Shaping a minibinder against an SH2 domain-containing protein

The starting design is a 91-residue minibinder that rests its first and third helices against an SH2 domain-containing protein from Diploscapter pachys.

Target sequence, possibly a single domain of the protein: MDNYHTYVNMEESVEWGYIVRSTTENSDGTSNYPYSEENLFNLAEELAPKPKAVRCLNDNFKLPRYGDVYHGLIEGEEILRLLTEAGEGGYLIQKLRKSQQAYMLCFMFNGKAHYYKLNYDSGEHFISNKRFKTVEELVADVLKTMHLELHREDYIRRLKTND

Starting binder sequence: NEDFDDQVIEHLRYEFFSEFEEAVEKMKKGNKKQSKKILKKAKKRAKKIAQKALEEVKDSSPDVKEQVKQSKKWFLEMVKLVFERKQRRSQ

Helix 1 runs from the target's strand at H114 to Y116, past the loop at I127 to K130, to a helical surface bearing F41, T145 and E149. Helix 3 lies against the target's I156, L159 and E37. All structures and binding effects described here are computed, not measured. Mutations always refer to the binder, and each mutant is built on and compared with the current lead, the best design so far.

With D3I, E10N, E15D and F17V together, is binding tightened or loosened? Tightened, by the prediction. N10 gives up the glutamate's contacts with the target's H114 and M146 but stays on Y116, with a backbone hydrogen bond. D15 hydrogen bonds to target S128, which E15 only grazed. The smaller V17 rests on target T145 instead of L148, E149 and R152, while I3 makes no lasting contact. No single mutation can take the credit, and all four enter the current lead.

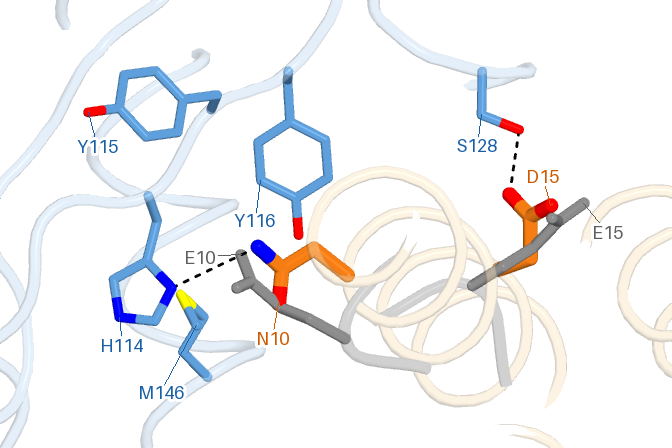
E10N and E15D near target H114, Y115, Y116, S128 and M146, with old side chains in gray, new ones in orange and target residues in blue. Only one of the repeated predictions is pictured each time, with dashes for its possible hydrogen bonds; a bond that most other predictions lack is treated as absent in the text.

Is the E77D mutant worth pursuing? Not for binding, which is predicted to stay about the same. On helix 3, E77 lies against target I156 and forms a salt bridge with K160, and the shorter aspartate keeps neither contact. This suggests that both are dispensable. E77 stays.

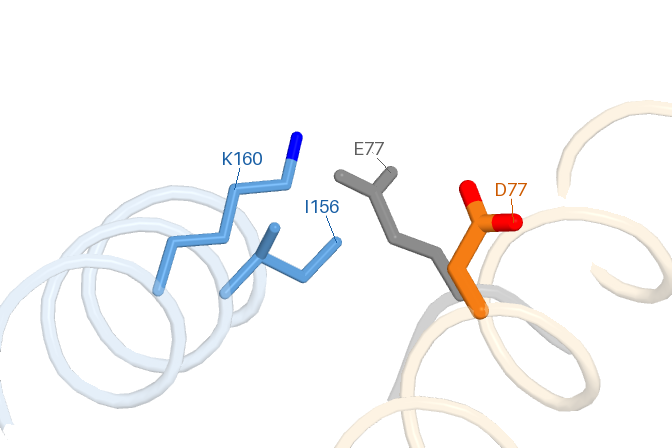
E77D with target I156 and K160.

What do D6N and S18F do to binding? They are predicted to enhance it. Early in helix 1, D6 pairs with target K112, whereas neutral N6 hydrogen bonds to H114 and the backbone of Y115 and leans on Y115. An amide can both donate and accept hydrogen bonds, which may suit an exposed strand edge. F18 trades serine's hydrogen bond to target K130 for a broad ring against N129 and K130. Either could be responsible, and both join the current lead.

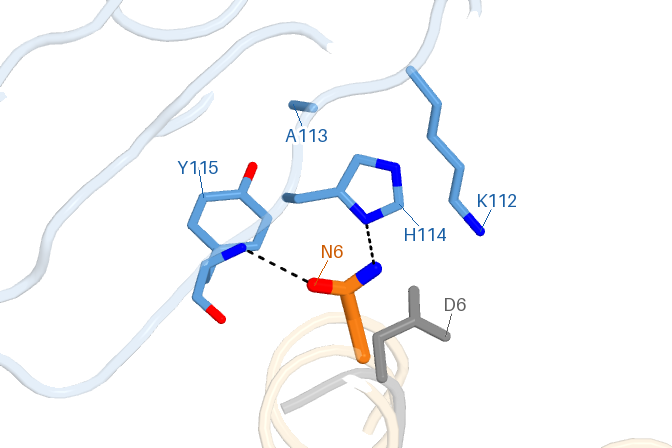
D6N beside target K112, A113, H114 and Y115.

Can I order I3F with R85H without worrying about losing binding? No, predicted binding drops sharply. Residue 3 moves from target Y115 to M104, and the binder's N6 loses its hold on the strand. On helix 3, R85 forms a salt bridge with target E37 and hydrogen bonds to the backbones of Y35 and N162, but the shorter, mostly neutral histidine just touches Y35. The damage could come from either end, and neither mutation is kept.

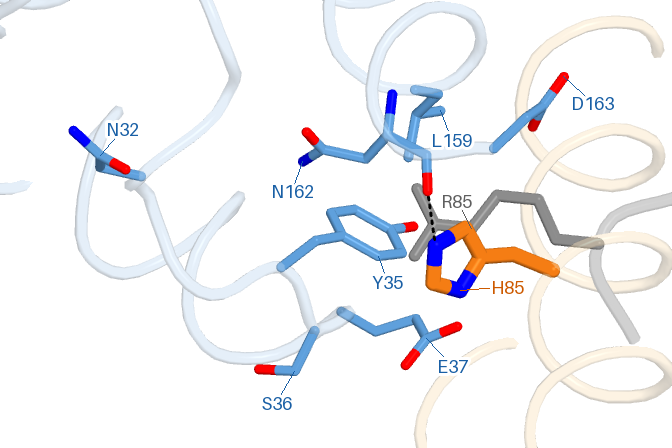
R85H among target Y35, E37, L159, N162 and D163.

Do N10Q, F20W, E21S and R89Y tighten or loosen binding? They loosen it greatly in the model, and the binder shifts. Q10 reaches target I127 and T145 but abandons asparagine's hydrogen bonds to H114, Y115 and Y116. S21 loses the glutamate's salt bridges to target K130 and K144 and its contact with F41. W20 adds target E37 to its contact with F41, and Y89 finds Y33. The lost polar contacts are plausible causes, and the whole set is dropped.

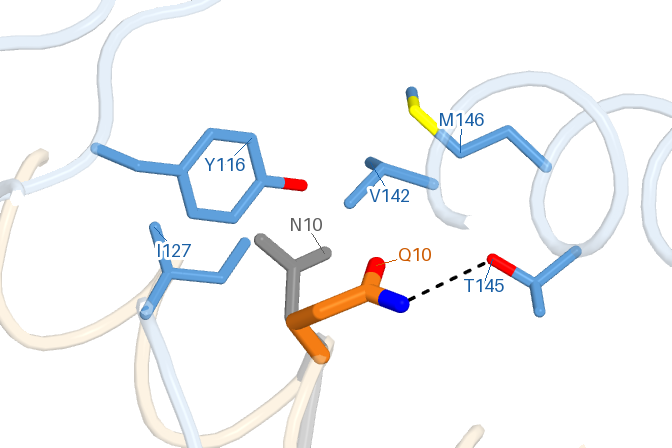
N10Q with target Y116, I127 and T145, the old binder laid onto the new pose.

Is H11Q worth pursuing for binding? Not by itself, as the prediction hardly moves. H11 sits against target Y116 and I127 and hydrogen bonds to the backbone of K117, while glutamine bonds to the backbone of I127 instead. Either polar side chain seems to serve, and the current lead stands.

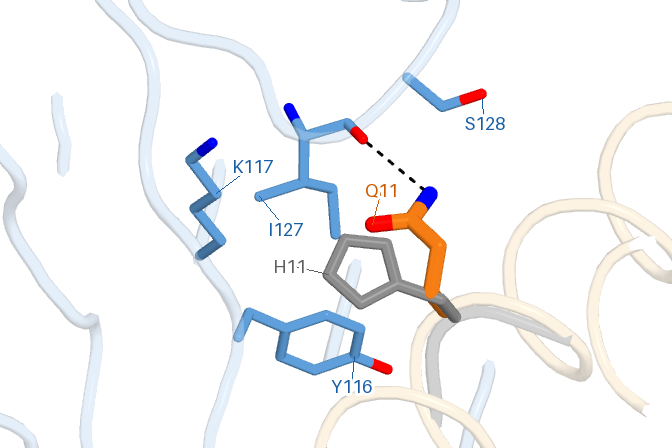
H11Q near target Y116, K117, I127 and S128.

How do N10T and R13K affect binding? They are predicted to impair it severely. T10 stays on target Y116 and touches M146, but loses the hydrogen bonds to H114 and the Y115 backbone. One turn along helix 1, K13 still touches target E149 without arginine's salt bridge. Either loss could matter, and both mutations are set aside.

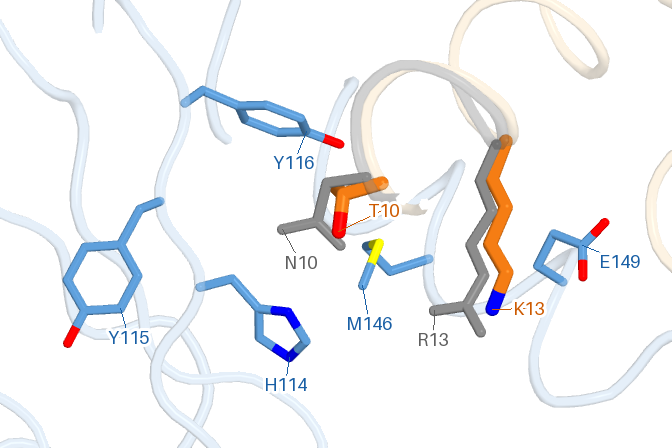
N10T and R13K with target H114, Y115, Y116, M146 and E149.

Can Q7E, E77Q and R88E be ordered together without losing binding? Yes, it is expected to hold steady. E7 extends glutamine's contact with target Y116 to Y115 and K117, hydrogen bonding to the K117 backbone. Q77 stays on target I156 but loses the salt bridge to K160, and E88 loses arginine's pairing with D163. These salt bridges may matter little, or the new strand contacts may offset them. The current lead is unchanged.

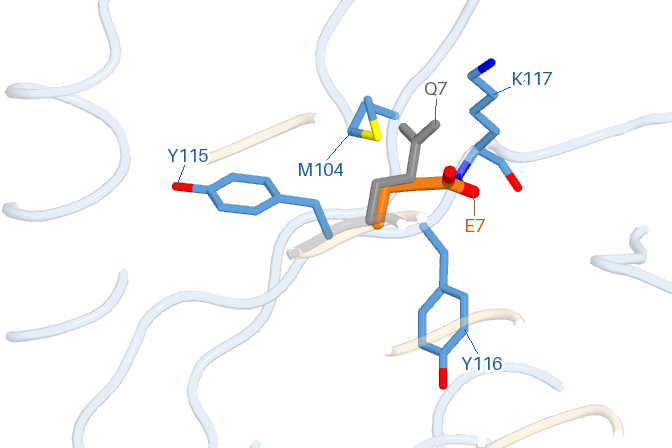
Q7E against target M104, Y115, Y116 and K117.

With M78F, is binding tightened or loosened? Greatly loosened, by the prediction, though the mutant cannot be placed on the target reliably, so its contacts are unknown. On helix 3, M78 nestles against target Y155, I156 and L159. Flexible methionine may fit this hydrophobic patch where a rigid ring cannot. M78 stays.

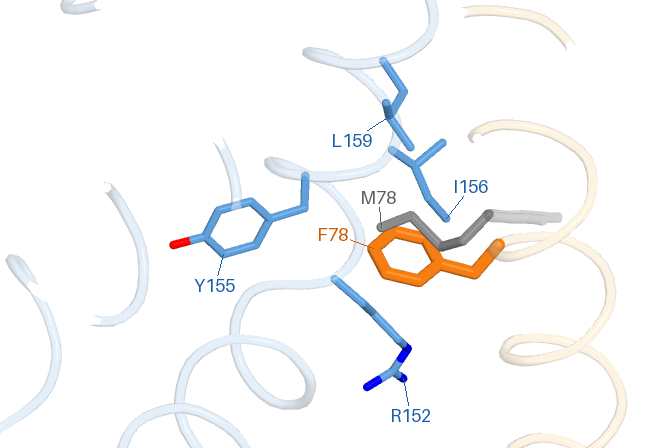
M78F near target R152, Y155, I156 and L159, the mutant laid onto the earlier design's pose.

Is the R13L mutant worth pursuing? No, it is predicted to bind far worse. Leucine still touches target E149 but has no charge to pair with it. The binder shifts, and its N6, N10 and Y14 lose contacts with target Y115 or Y116. R13 may therefore help hold helix 1 in position, and it is retained.

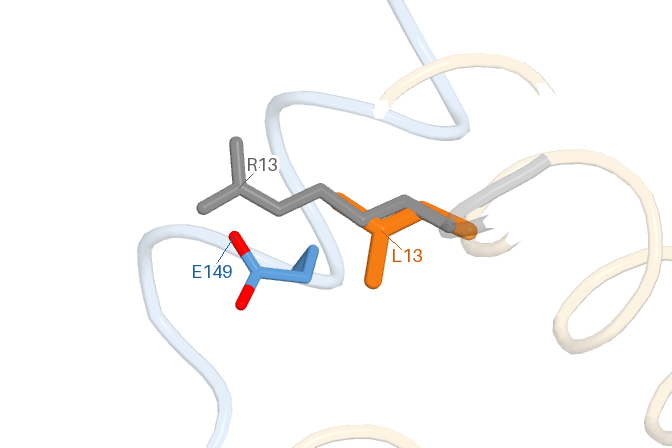
R13L beside target E149.

What do I3V, N10T and R13K do to binding? They weaken it greatly in the model. The shorter V3 no longer reaches target Y115, the binder's N6 loses contacts with H114 and Y115, and T10 again lacks asparagine's bonds to those residues. This time K13 does form the salt bridge to target E149, so that pairing is apparently not enough to rescue a weakened hold on the strand. None of the three is kept.

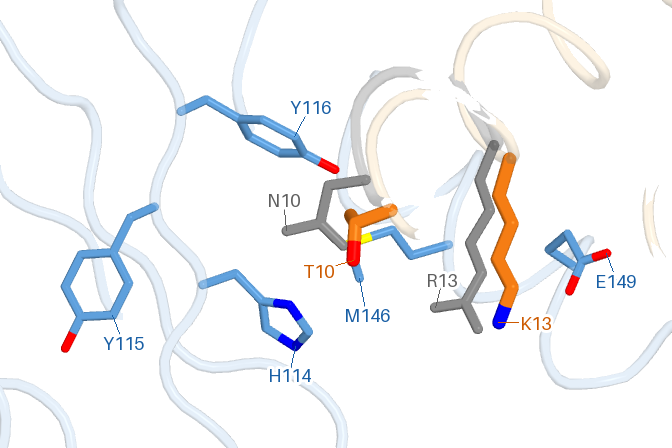
N10T and R13K alongside target H114, Y115, Y116, M146 and E149.

Can I order S71K without worrying about binding? No, on this lead a large drop is predicted. S71, on helix 3, hydrogen bonds to target E149, while lysine finds no stable partner. The binder shifts, separating its Y14 from target Y116 and breaking the bond from its R85 to the Y35 backbone. Serine's bond may help steady this arrangement, and S71 stays.

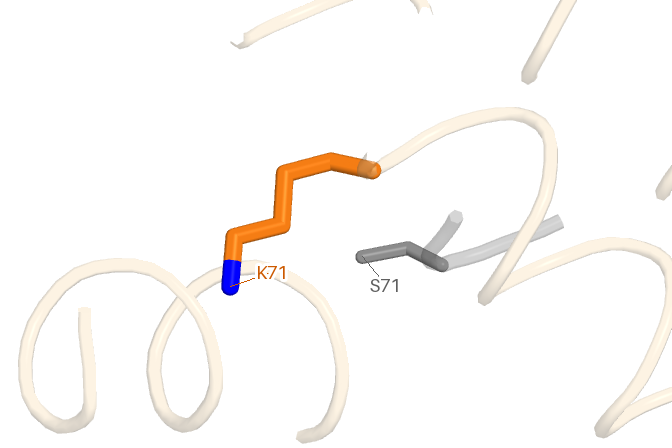
S71K with the old binder laid onto the new pose and no target residue near enough to draw.

Does Y14I tighten or loosen binding? It loosens predicted binding by a wide margin. From the middle of helix 1, Y14 touches target Y116, I127, S128, D141, V142 and T145 and hydrogen bonds to D141. Isoleucine keeps only I127 and T145, and the binder's N6 also loses its strand contacts. The site seems to need a large ring with a polar tip, so Y14 remains.

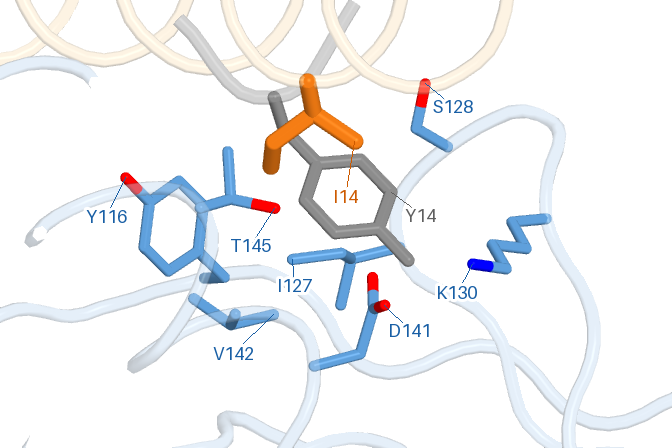
Y14I amid target Y116, I127, S128, D141, V142 and T145.

Is the mutant with Q7M, H11Q and R85K worth pursuing? Yes, it is predicted to bind better. Where Q7 touches only target Y116, M7 spreads across L96, M104, Y115, Y116 and K117. Q11 again bonds to the target's I127 backbone, and K85 exchanges arginine's polar contacts, including the E37 salt bridge, for contact with L159. Since H11Q alone made little difference, methionine's hydrophobic coverage is a tempting explanation, but it is not tested separately. All three enter the current lead.

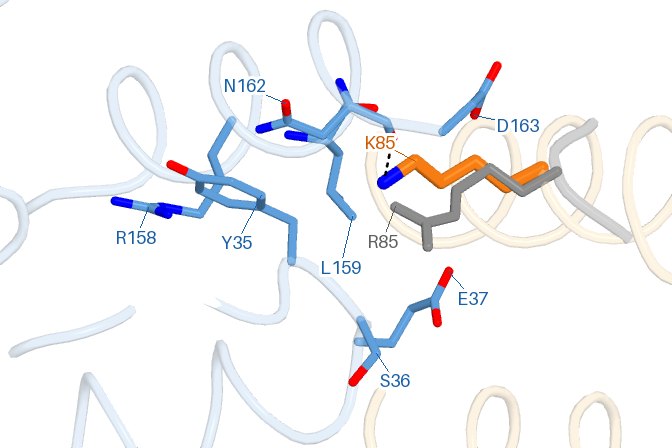
R85K among target Y35, E37, L159, N162 and D163.

What does S71K do to binding on this updated lead? It is predicted to enhance it. Here S71 only brushes target E149, so there is little to lose, and K71 lies against E149 and forms a salt bridge. As the binder shifts, its R13 gains contacts with target Y116 and M146, and its N6 bonds to the A113 backbone. The same mutation scored far worse earlier, so its effect appears to depend on how the rest of the binder seats helix 3. K71 is kept.

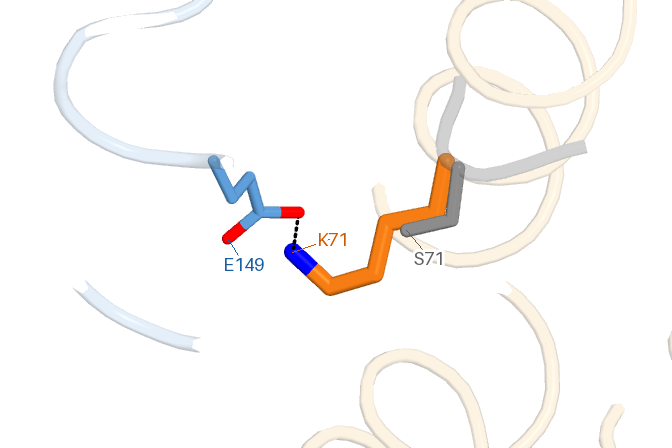
S71K beside target E149.

This mutant is the best design overall, with a confidently modelled interface and predicted binding far better than the start. It carries D3I, D6N, Q7M, E10N, H11Q, E15D, F17V, S18F, S71K and R85K.

Final binder sequence: NEIFDNMVINQLRYDFVFEFEEAVEKMKKGNKKQSKKILKKAKKRAKKIAQKALEEVKDSSPDVKEQVKQKKKWFLEMVKLVFEKKQRRSQ

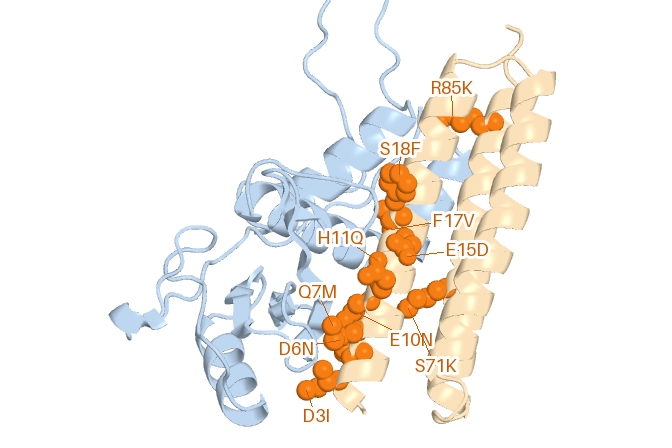
The final complex, with the target in pale blue, the binder in pale orange and side chains that differ from the start as orange spheres.

What, then, does this target want from a binder? Along its H114 to K117 strand, the predictions favor asparagines at binder positions 6 and 10 for hydrogen bonding, with hydrophobic I3 and M7 alongside. They favor tyrosine at 14, reaching target D141, and arginine at 13 facing target E149, joined by lysine at 71 when the pose lets it reach. On helix 3, they favor flexible methionine at 78 against target I156 and L159. Binder D15, V17, F18 and E21 also belong to the favored interface, though none is tested alone.

Binder positions 11 and 77 tolerate the polar alternatives tried, and the salt bridge at 88 may be expendable. The predictions argue against leucine at 13, isoleucine at 14 and phenylalanine at 78, and, less directly, against replacing N10 or removing the charge of E21.